# Reading a nanobody interface with a cyanobacterial acyl carrier protein

The starting design is a 114-residue nanobody (VHH) modelled against an acyl carrier protein from Cyanophyceae. All structures here are computed, and each outcome is a forecast about binding, with no experiment behind it.

Target: MWRSLKNFFSSLWTYSDLSPDLRMRGRVNKALRHRPNLTVTEWHQTLWQSHEVAEVISEFVYQKMRAYSGVEFGRVRPGDRLNEDLHLPLICWFDWESSFCEEFYNSFGIDLEMAFDAGEFTTLGDLVLFLNRQLLSVNHS

Starting nanobody: QVQLVESGGGLVQAGGSLRLSCAASGSISSFLIMGWYRQAPGKQRELVAAILSDGYTNYADSVKGRFTLSRDNAKNTVYLQMNSLKPEDTAVYYCNVAGIHRYWGQGTQVTVSS

In silico complex, binder last:
Amino acid sequence: MWRSLKNFFSSLWTYSDLSPDLRMRGRVNKALRHRPNLTVTEWHQTLWQSHEVAEVISEFVYQKMRAYSGVEFGRVRPGDRLNEDLHLPLICWFDWESSFCEEFYNSFGIDLEMAFDAGEFTTLGDLVLFLNRQLLSVNHS
Amino acid sequence: QVQLVESGGGLVQAGGSLRLSCAASGSISSFLIMGWYRQAPGKQRELVAAILSDGYTNYADSVKGRFTLSRDNAKNTVYLQMNSLKPEDTAVYYCNVAGIHRYWGQGTQVTVSS
Repeated sequence: MWRSLKNFFSSLWTYSDLSPDLRMRGRVNKALRHRPNLTVTEWHQTLWQSHEVAEVISEFVYQKMRAYSGVEFGRVRPGDRLNEDLHLPLICWFDWESSFCEEFYNSFGIDLEMAFDAGEFTTLGDLVLFLNRQLLSVNHS
Repeated sequence: QVQLVESGGGLVQAGGSLRLSCAASGSISSFLIMGWYRQAPGKQRELVAAILSDGYTNYADSVKGRFTLSRDNAKNTVYLQMNSLKPEDTAVYYCNVAGIHRYWGQGTQVTVSS
């Protein structure tokens, strides 16, 4: 019991420091609520296919960012700013960037760790196009 | 049941313009997505332009700056203004509307001669 309580408090303190801001997450989702919530297939076909983005890239971003941010990602558009509109630093788990890069490597065999800096991307479109270029460079080179 | 009536296709010389229209009728509720696809012989159908229920509009890179999609909510009609047409724009153009169900028009031929 005492060791379990000690571990629980340590985990809770860690979760408190690393946990998403749930009030901000609610505000982001509320701000997007008037938008249609596209399925992953609709999201790819409507927003990304016409820009030569591979479906595996748009699907990866859709699924992972939905999981990390708690945002209904079918409402997110290429022009949405990652910090100013989506508030990702506040609403995602603390180390989401490391998890994102690890899962990208597991899915595609591409190591993003040194090249990936979420602060370098202004919009979601910047991120998606960056990832697509990484995939295309491996397939062409 | 929803019916789509497409019009405005035809033959035009390169550099010319056409305006496509698509009127949706029947038991109609608001659609989430309205737009145009095209398919050239031997090629896959591709999105040309789409407008979402909130007004967000997306264009294929190949038509951006030349084509303009607009919507008349009162008439449940979507328009595609196609300017500076190229022979590469030659295709059958299909109106598409989507919500709970997806509906396609019968297609209208656009031919751009050089």

Residues are numbered sequentially along each chain, without an antibody numbering scheme.

The binder sits mainly on its CDR2. Its L52 rests against target P36 and R77, its D54 against R35 and P36, and its Y56 against L47 and R77. Binder N58 hydrogen-bonds to target S50, H51 and the backbone of T46. From CDR1, I33 meets target L38 and E42. In the framework, the binder's own L47 lies against target T46, and its D61 hydrogen-bonds to target H51.

Each design carries substitutions in the binder and is compared with its parent, the best design up to that point.

## 1. I33→L

What happens when CDR1 trades isoleucine for its isomer? The design ranks lower. Binder I33 fits against target L38 and E42, whereas the leucine variant cannot be placed reliably. Size and hydrophobicity hardly change, so the position of the branch may matter. The parent stays.

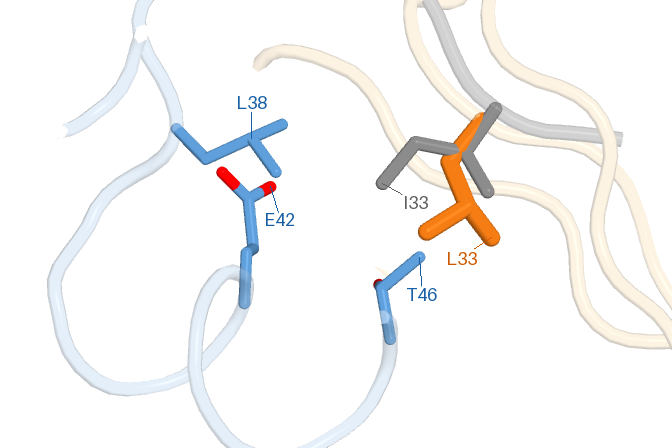
I33→L beside target L38, E42 and T46, with the old side chain gray, the new one orange and target residues blue, as in the other close-ups. Here and below, any dashes link polar atoms that lie close in one sampled model; a bond that most other predictions lack is treated as absent in the text.

## 2. N58→W

How does tryptophan fare at this CDR2 position? The calculation disfavors it, and it is dropped. The asparagine amide, both a donor and an acceptor, hydrogen-bonds to target S50, H51 and the T46 backbone. An indole probably cannot reproduce that pattern, though the variant's pose is too uncertain to inspect.

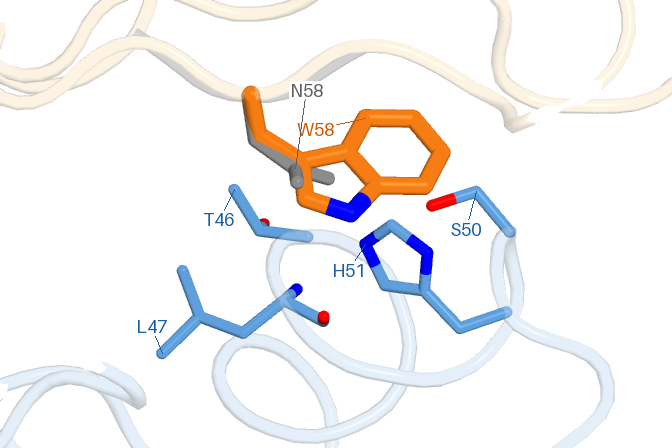
N58→W laid onto the parent's pose, with target T46, L47, S50 and H51.

## 3. L52→F and S53→N

What follows from enlarging two CDR2 neighbors together? The pair is predicted to be harmful and is set aside. In the parent, L52 lies against target P36 and R77, while S53 only grazes P36. The variant has no dependable pose. Crowding near the proline is plausible, but neither substitution can be singled out.

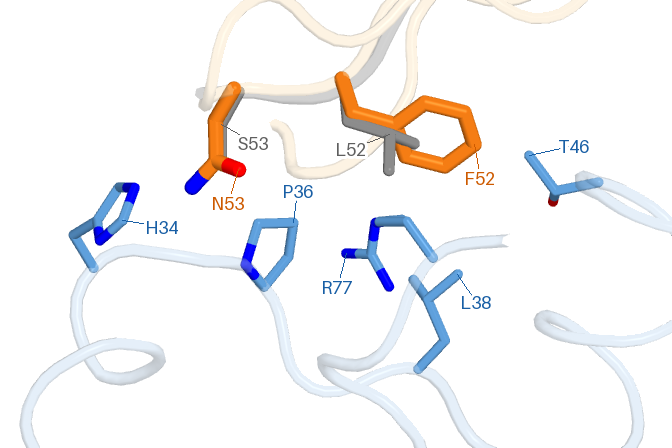
L52→F and S53→N laid onto the parent's pose, with target H34, P36, L38, T46 and R77.

## 4. I100→D

Does it matter if a hydrophobic CDR3 residue becomes acidic? This design ranks far higher and becomes the parent. Neither isoleucine nor aspartate keeps a lasting contact with the target, so the contacts do not explain the gain. An effect on loop shape or overall charge is possible.

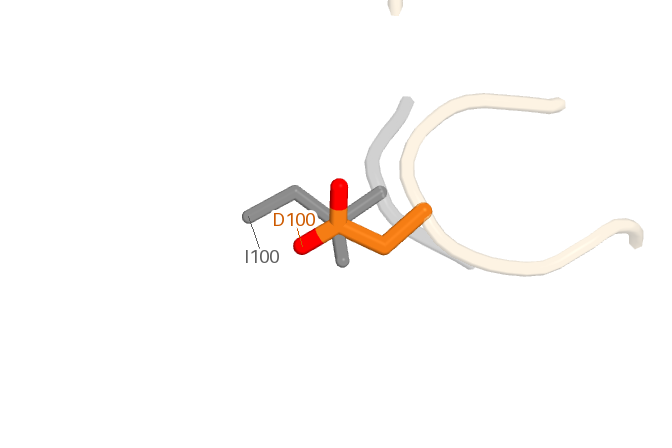
I100→D, with no target residue near enough to be drawn.

## 5. L52→Y

What does an aromatic residue do at CDR2 position 52 on its own? The modelled interface deteriorates sharply, and leucine stays. In this parent L52 rests on target P36, but with tyrosine the binder has no trustworthy placement. Together with design 3, this suggests that a ring suits the site less well than a compact aliphatic group.

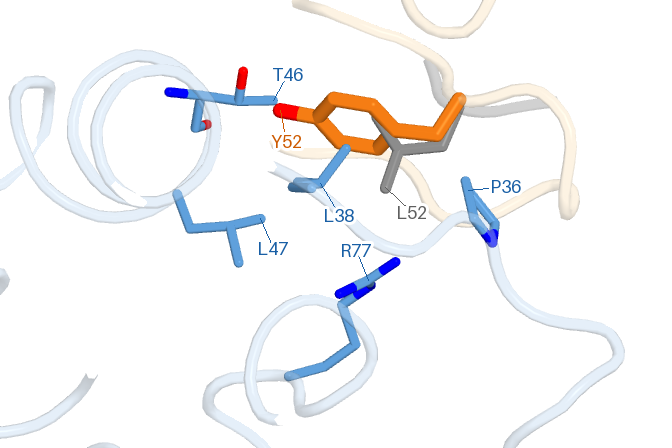
L52→Y laid onto the parent's pose, with target P36, L38, T46, L47 and R77.

## 6. Y56→N

How does CDR2 respond when tyrosine gives way to a small amide? The design ranks far lower and is discarded. Binder Y56 lies against target L47 and R77, a leucine and an arginine that both suit a broad ring. Asparagine probably offers too little surface, although its pose remains unresolved.

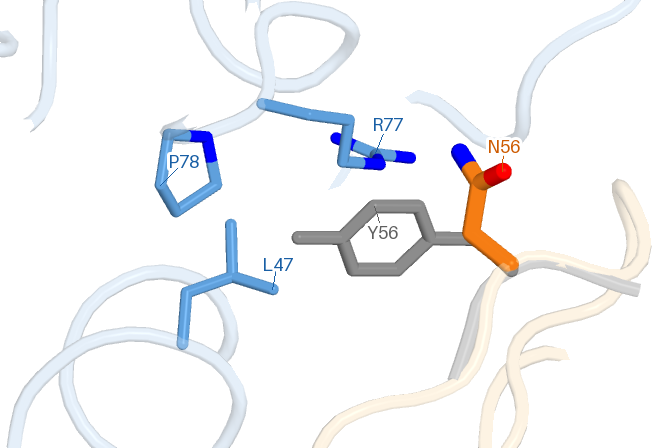
Y56→N laid onto the parent's pose, with target L47, R77 and P78.

## 7. S53→A

What is the effect of removing a hydroxyl from CDR2? It is predicted to be harmful, so serine remains. Both residues merely brush target P36, but the neighboring binder L52 loses its contact with that proline. The serine may help position the loop in this parent.

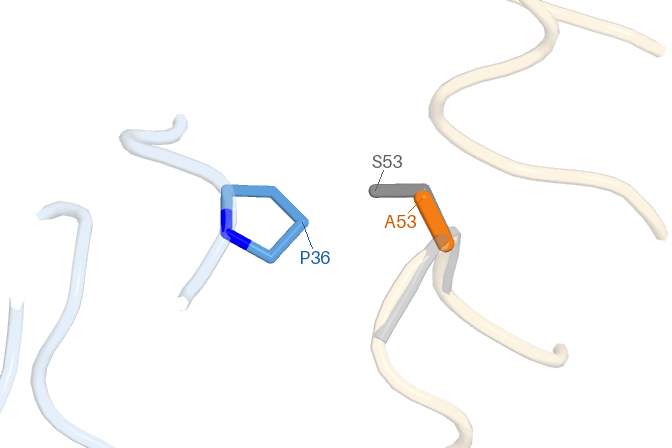
S53→A beside target P36.

## 8. N58→L

Can a nonpolar residue of similar size stand in for this CDR2 asparagine? The calculation strongly disfavors the exchange, and the parent is unchanged. Leucine's side chain cannot form the hydrogen bonds to target T46, S50 and H51, and no reliable pose emerges. Bulk alone therefore seems unlikely to explain what position 58 needs.

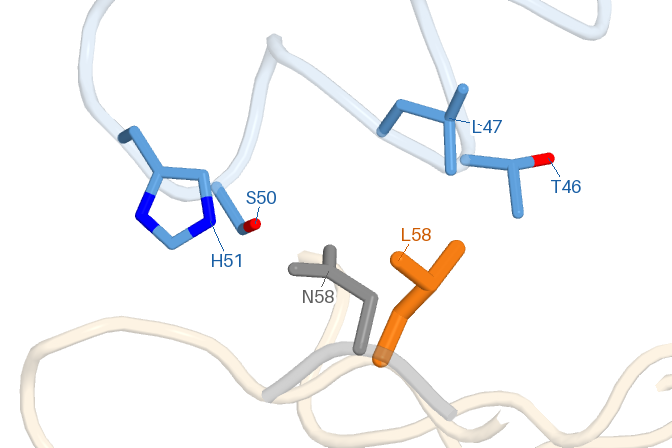
N58→L laid onto the parent's pose, with target T46, L47, S50 and H51.

## 9. L32→K

What does a positive charge do in CDR1? The modelled interface improves, and this design becomes the parent. Binder L32 only skims target P36, whereas K32 lies against it and forms a salt bridge with target E42. Lysine appears to serve both partners, offering a hydrocarbon stem to the proline and a charged tip to the glutamate.

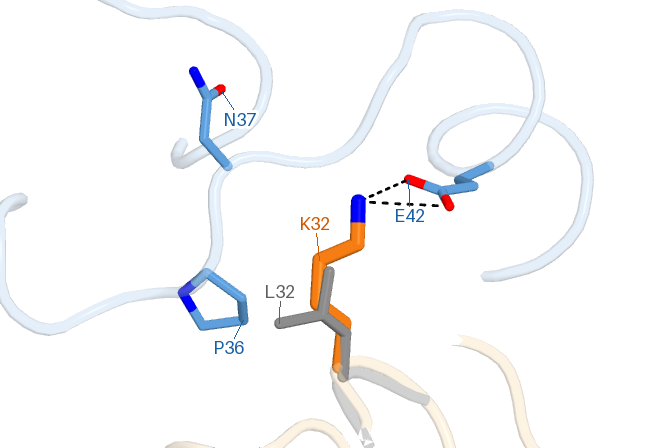
L32→K beside target P36, N37 and E42.

## 10. K32→V and L52→E

What if CDR1 loses a charge while CDR2 gains one? The design ranks much lower and is not kept. Valine cannot maintain the salt bridge to target E42, and glutamate replaces a nonpolar side chain lying against target P36 and R77. Glutamate might have paired with the arginine, but no credible pose shows this. Either substitution, or both, could be responsible.

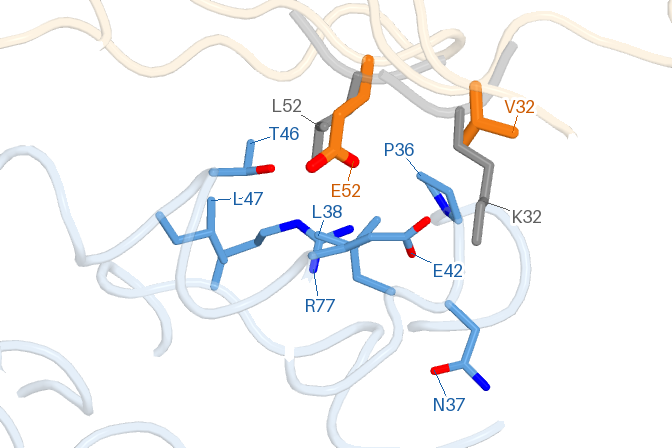
K32→V and L52→E laid onto the parent's pose, with target P36, N37, L38, E42, T46, L47 and R77.

## 11. S53→A

How does this CDR2 substitution behave in a parent carrying K32? It is predicted to be harmless, but brings no gain, so the parent stays. Position 53 again only grazes target P36. Binder L52 loses its contact with P36, and binder L47 its contact with target S50. Since design 7 also lost the L52 contact, that loss alone does not account for the different outcomes.

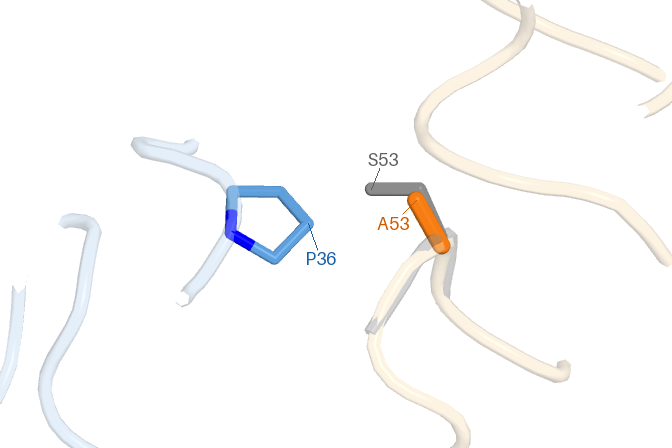
S53→A beside target P36.

## 12. Y56→W

What does a larger ring do at this CDR2 position? The design ranks about level with the parent, and tyrosine is retained. Tryptophan preserves the contacts with target L47 and R77 and also reaches P78. Read alongside design 6, this suggests that the site wants a broad aromatic surface but does not reward extra area.

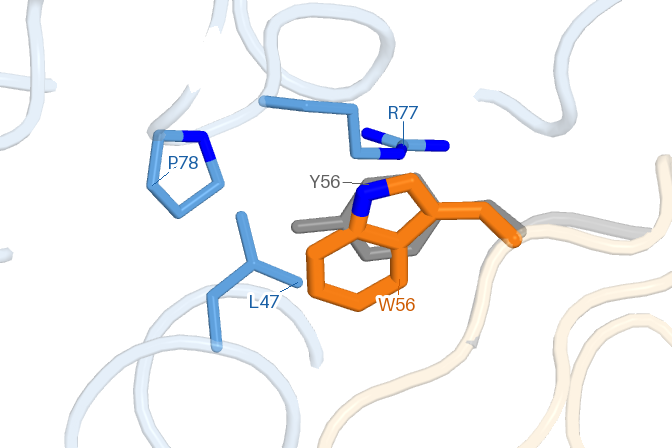
Y56→W beside target L47, R77 and P78.

## 13. N58→F

How does phenylalanine compare with asparagine in CDR2? It is strongly disfavored by the calculation and is dropped. The ring lies against target S50 and H51, but the hydrogen bonds to them and to the T46 backbone vanish. Binder D61 also loses its hydrogen bond to H51, and binder L47 its contact with S50. Every replacement tried here ranks lower, consistent with a need for the amide's polar network.

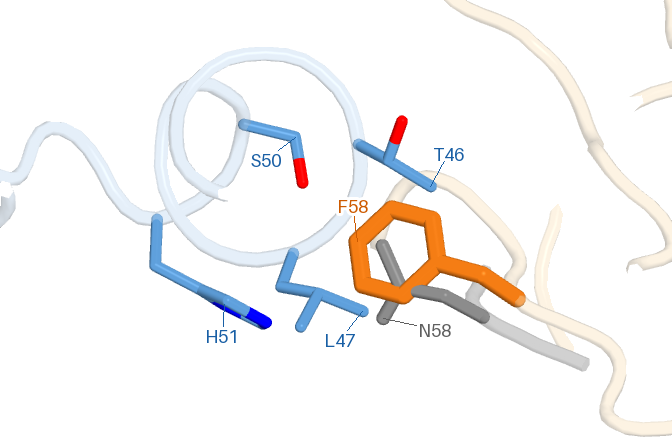
N58→F beside target T46, L47, S50 and H51.

## 14. K32→N

Does a neutral polar residue serve in place of the CDR1 lysine? The modelled interface deteriorates greatly, so lysine stays. Asparagine still rests on target P36, but the salt bridge with E42 is gone. This points to the charge pair, more than the proline contact, as the source of lysine's advantage.

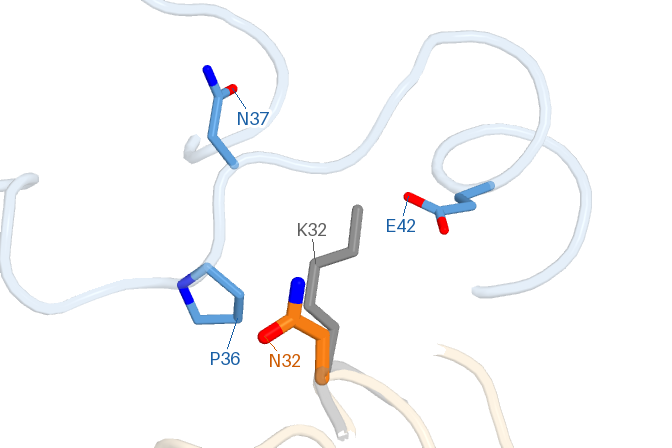
K32→N beside target P36, N37 and E42.

## 15. T57→I and R102→E

What comes of a more hydrophobic CDR2 residue combined with a charge reversal in CDR3? The pair is predicted to be helpful, and both substitutions enter the new parent. Position 57 has no persistent target contact before or after. Binder R102 hydrogen-bonds to target Q45, while E102 makes no lasting contact. The contacts leave the gain unexplained, and neither substitution can take the credit alone.

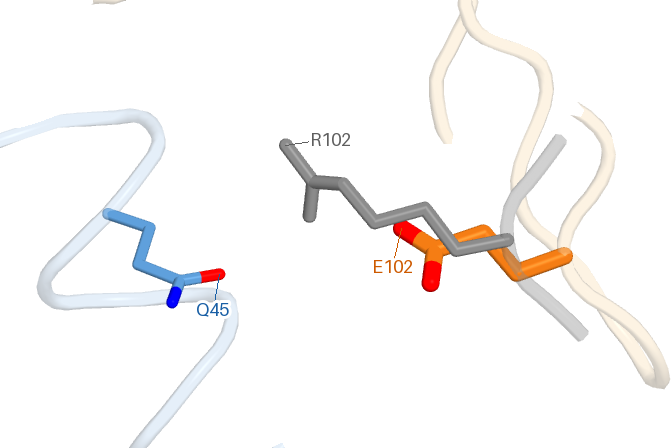
R102→E beside target Q45.

## 16. I33→Y

How does an aromatic side chain fare at this CDR1 position? The design ranks lower, and isoleucine stays. Tyrosine keeps the contacts with target L38 and E42 and adds T46. Elsewhere, binder D54 gains a salt bridge with target R35, and binder Y56 reaches P78. These added contacts do not explain the decline, though design 1 also suggests a preference for isoleucine's shape.

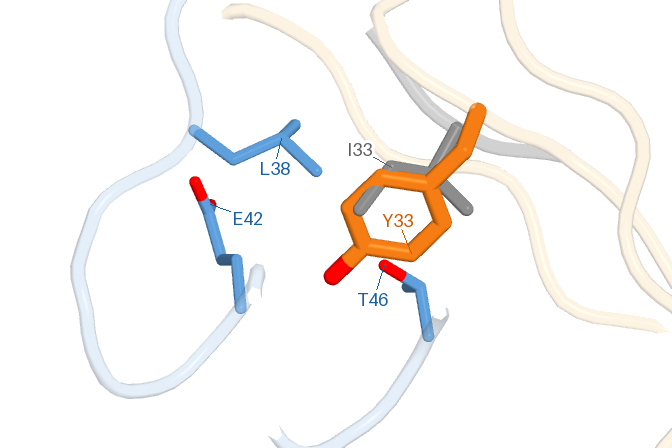
I33→Y beside target L38, E42 and T46.

## The resulting design

The best overall is design 15, which carries L32→K, T57→I, I100→D and R102→E. It ranks far higher than the start, and its interface is predicted with confidence.

Final nanobody: QVQLVESGGGLVQAGGSLRLSCAASGSISSFKIMGWYRQAPGKQRELVAAILSDGYINYADSVKGRFTLSRDNAKNTVYLQMNSLKPEDTAVYYCNVAGDHEYWGQGTQVTVSS

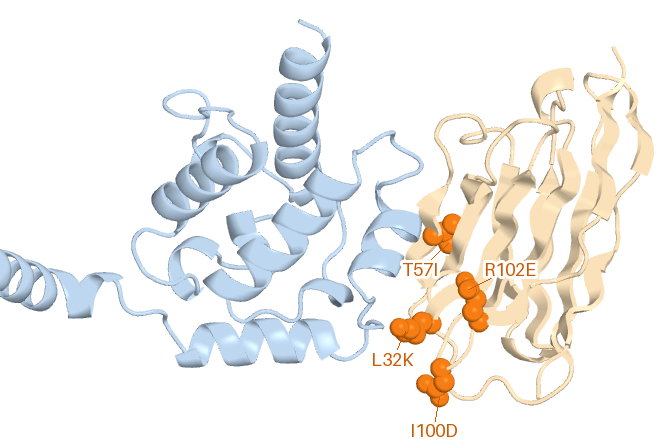
The whole final complex, with the target pale blue, the binder pale orange and the side chains that differ from the start as orange spheres.

## What this target wants

The predictions favor an interface carried by CDR2 and flanked by CDR1. Binder position 58 calls for asparagine, hydrogen-bonded to target S50, H51 and the T46 backbone. Position 56 needs an aromatic ring, tyrosine or tryptophan, against target L47 and R77. Position 52 prefers leucine against P36 and R77. In CDR1, the calculation favors lysine at 32, paired with target E42, and isoleucine at 33 against L38 and E42. Binder L47, D54 and D61 also contribute contacts, but their alternatives are untested.

Away from the steady contacts, the predictions favor aspartate at 100, and isoleucine at 57 together with glutamate at 102, for reasons the interface does not reveal.

They argue against hydrophobic replacements at 58, asparagine at 56, tyrosine at 52, loss of the charge at 32, and leucine or tyrosine at 33. Alanine at 53 is neutral at best, and added contacts alone do not ensure stronger predicted binding.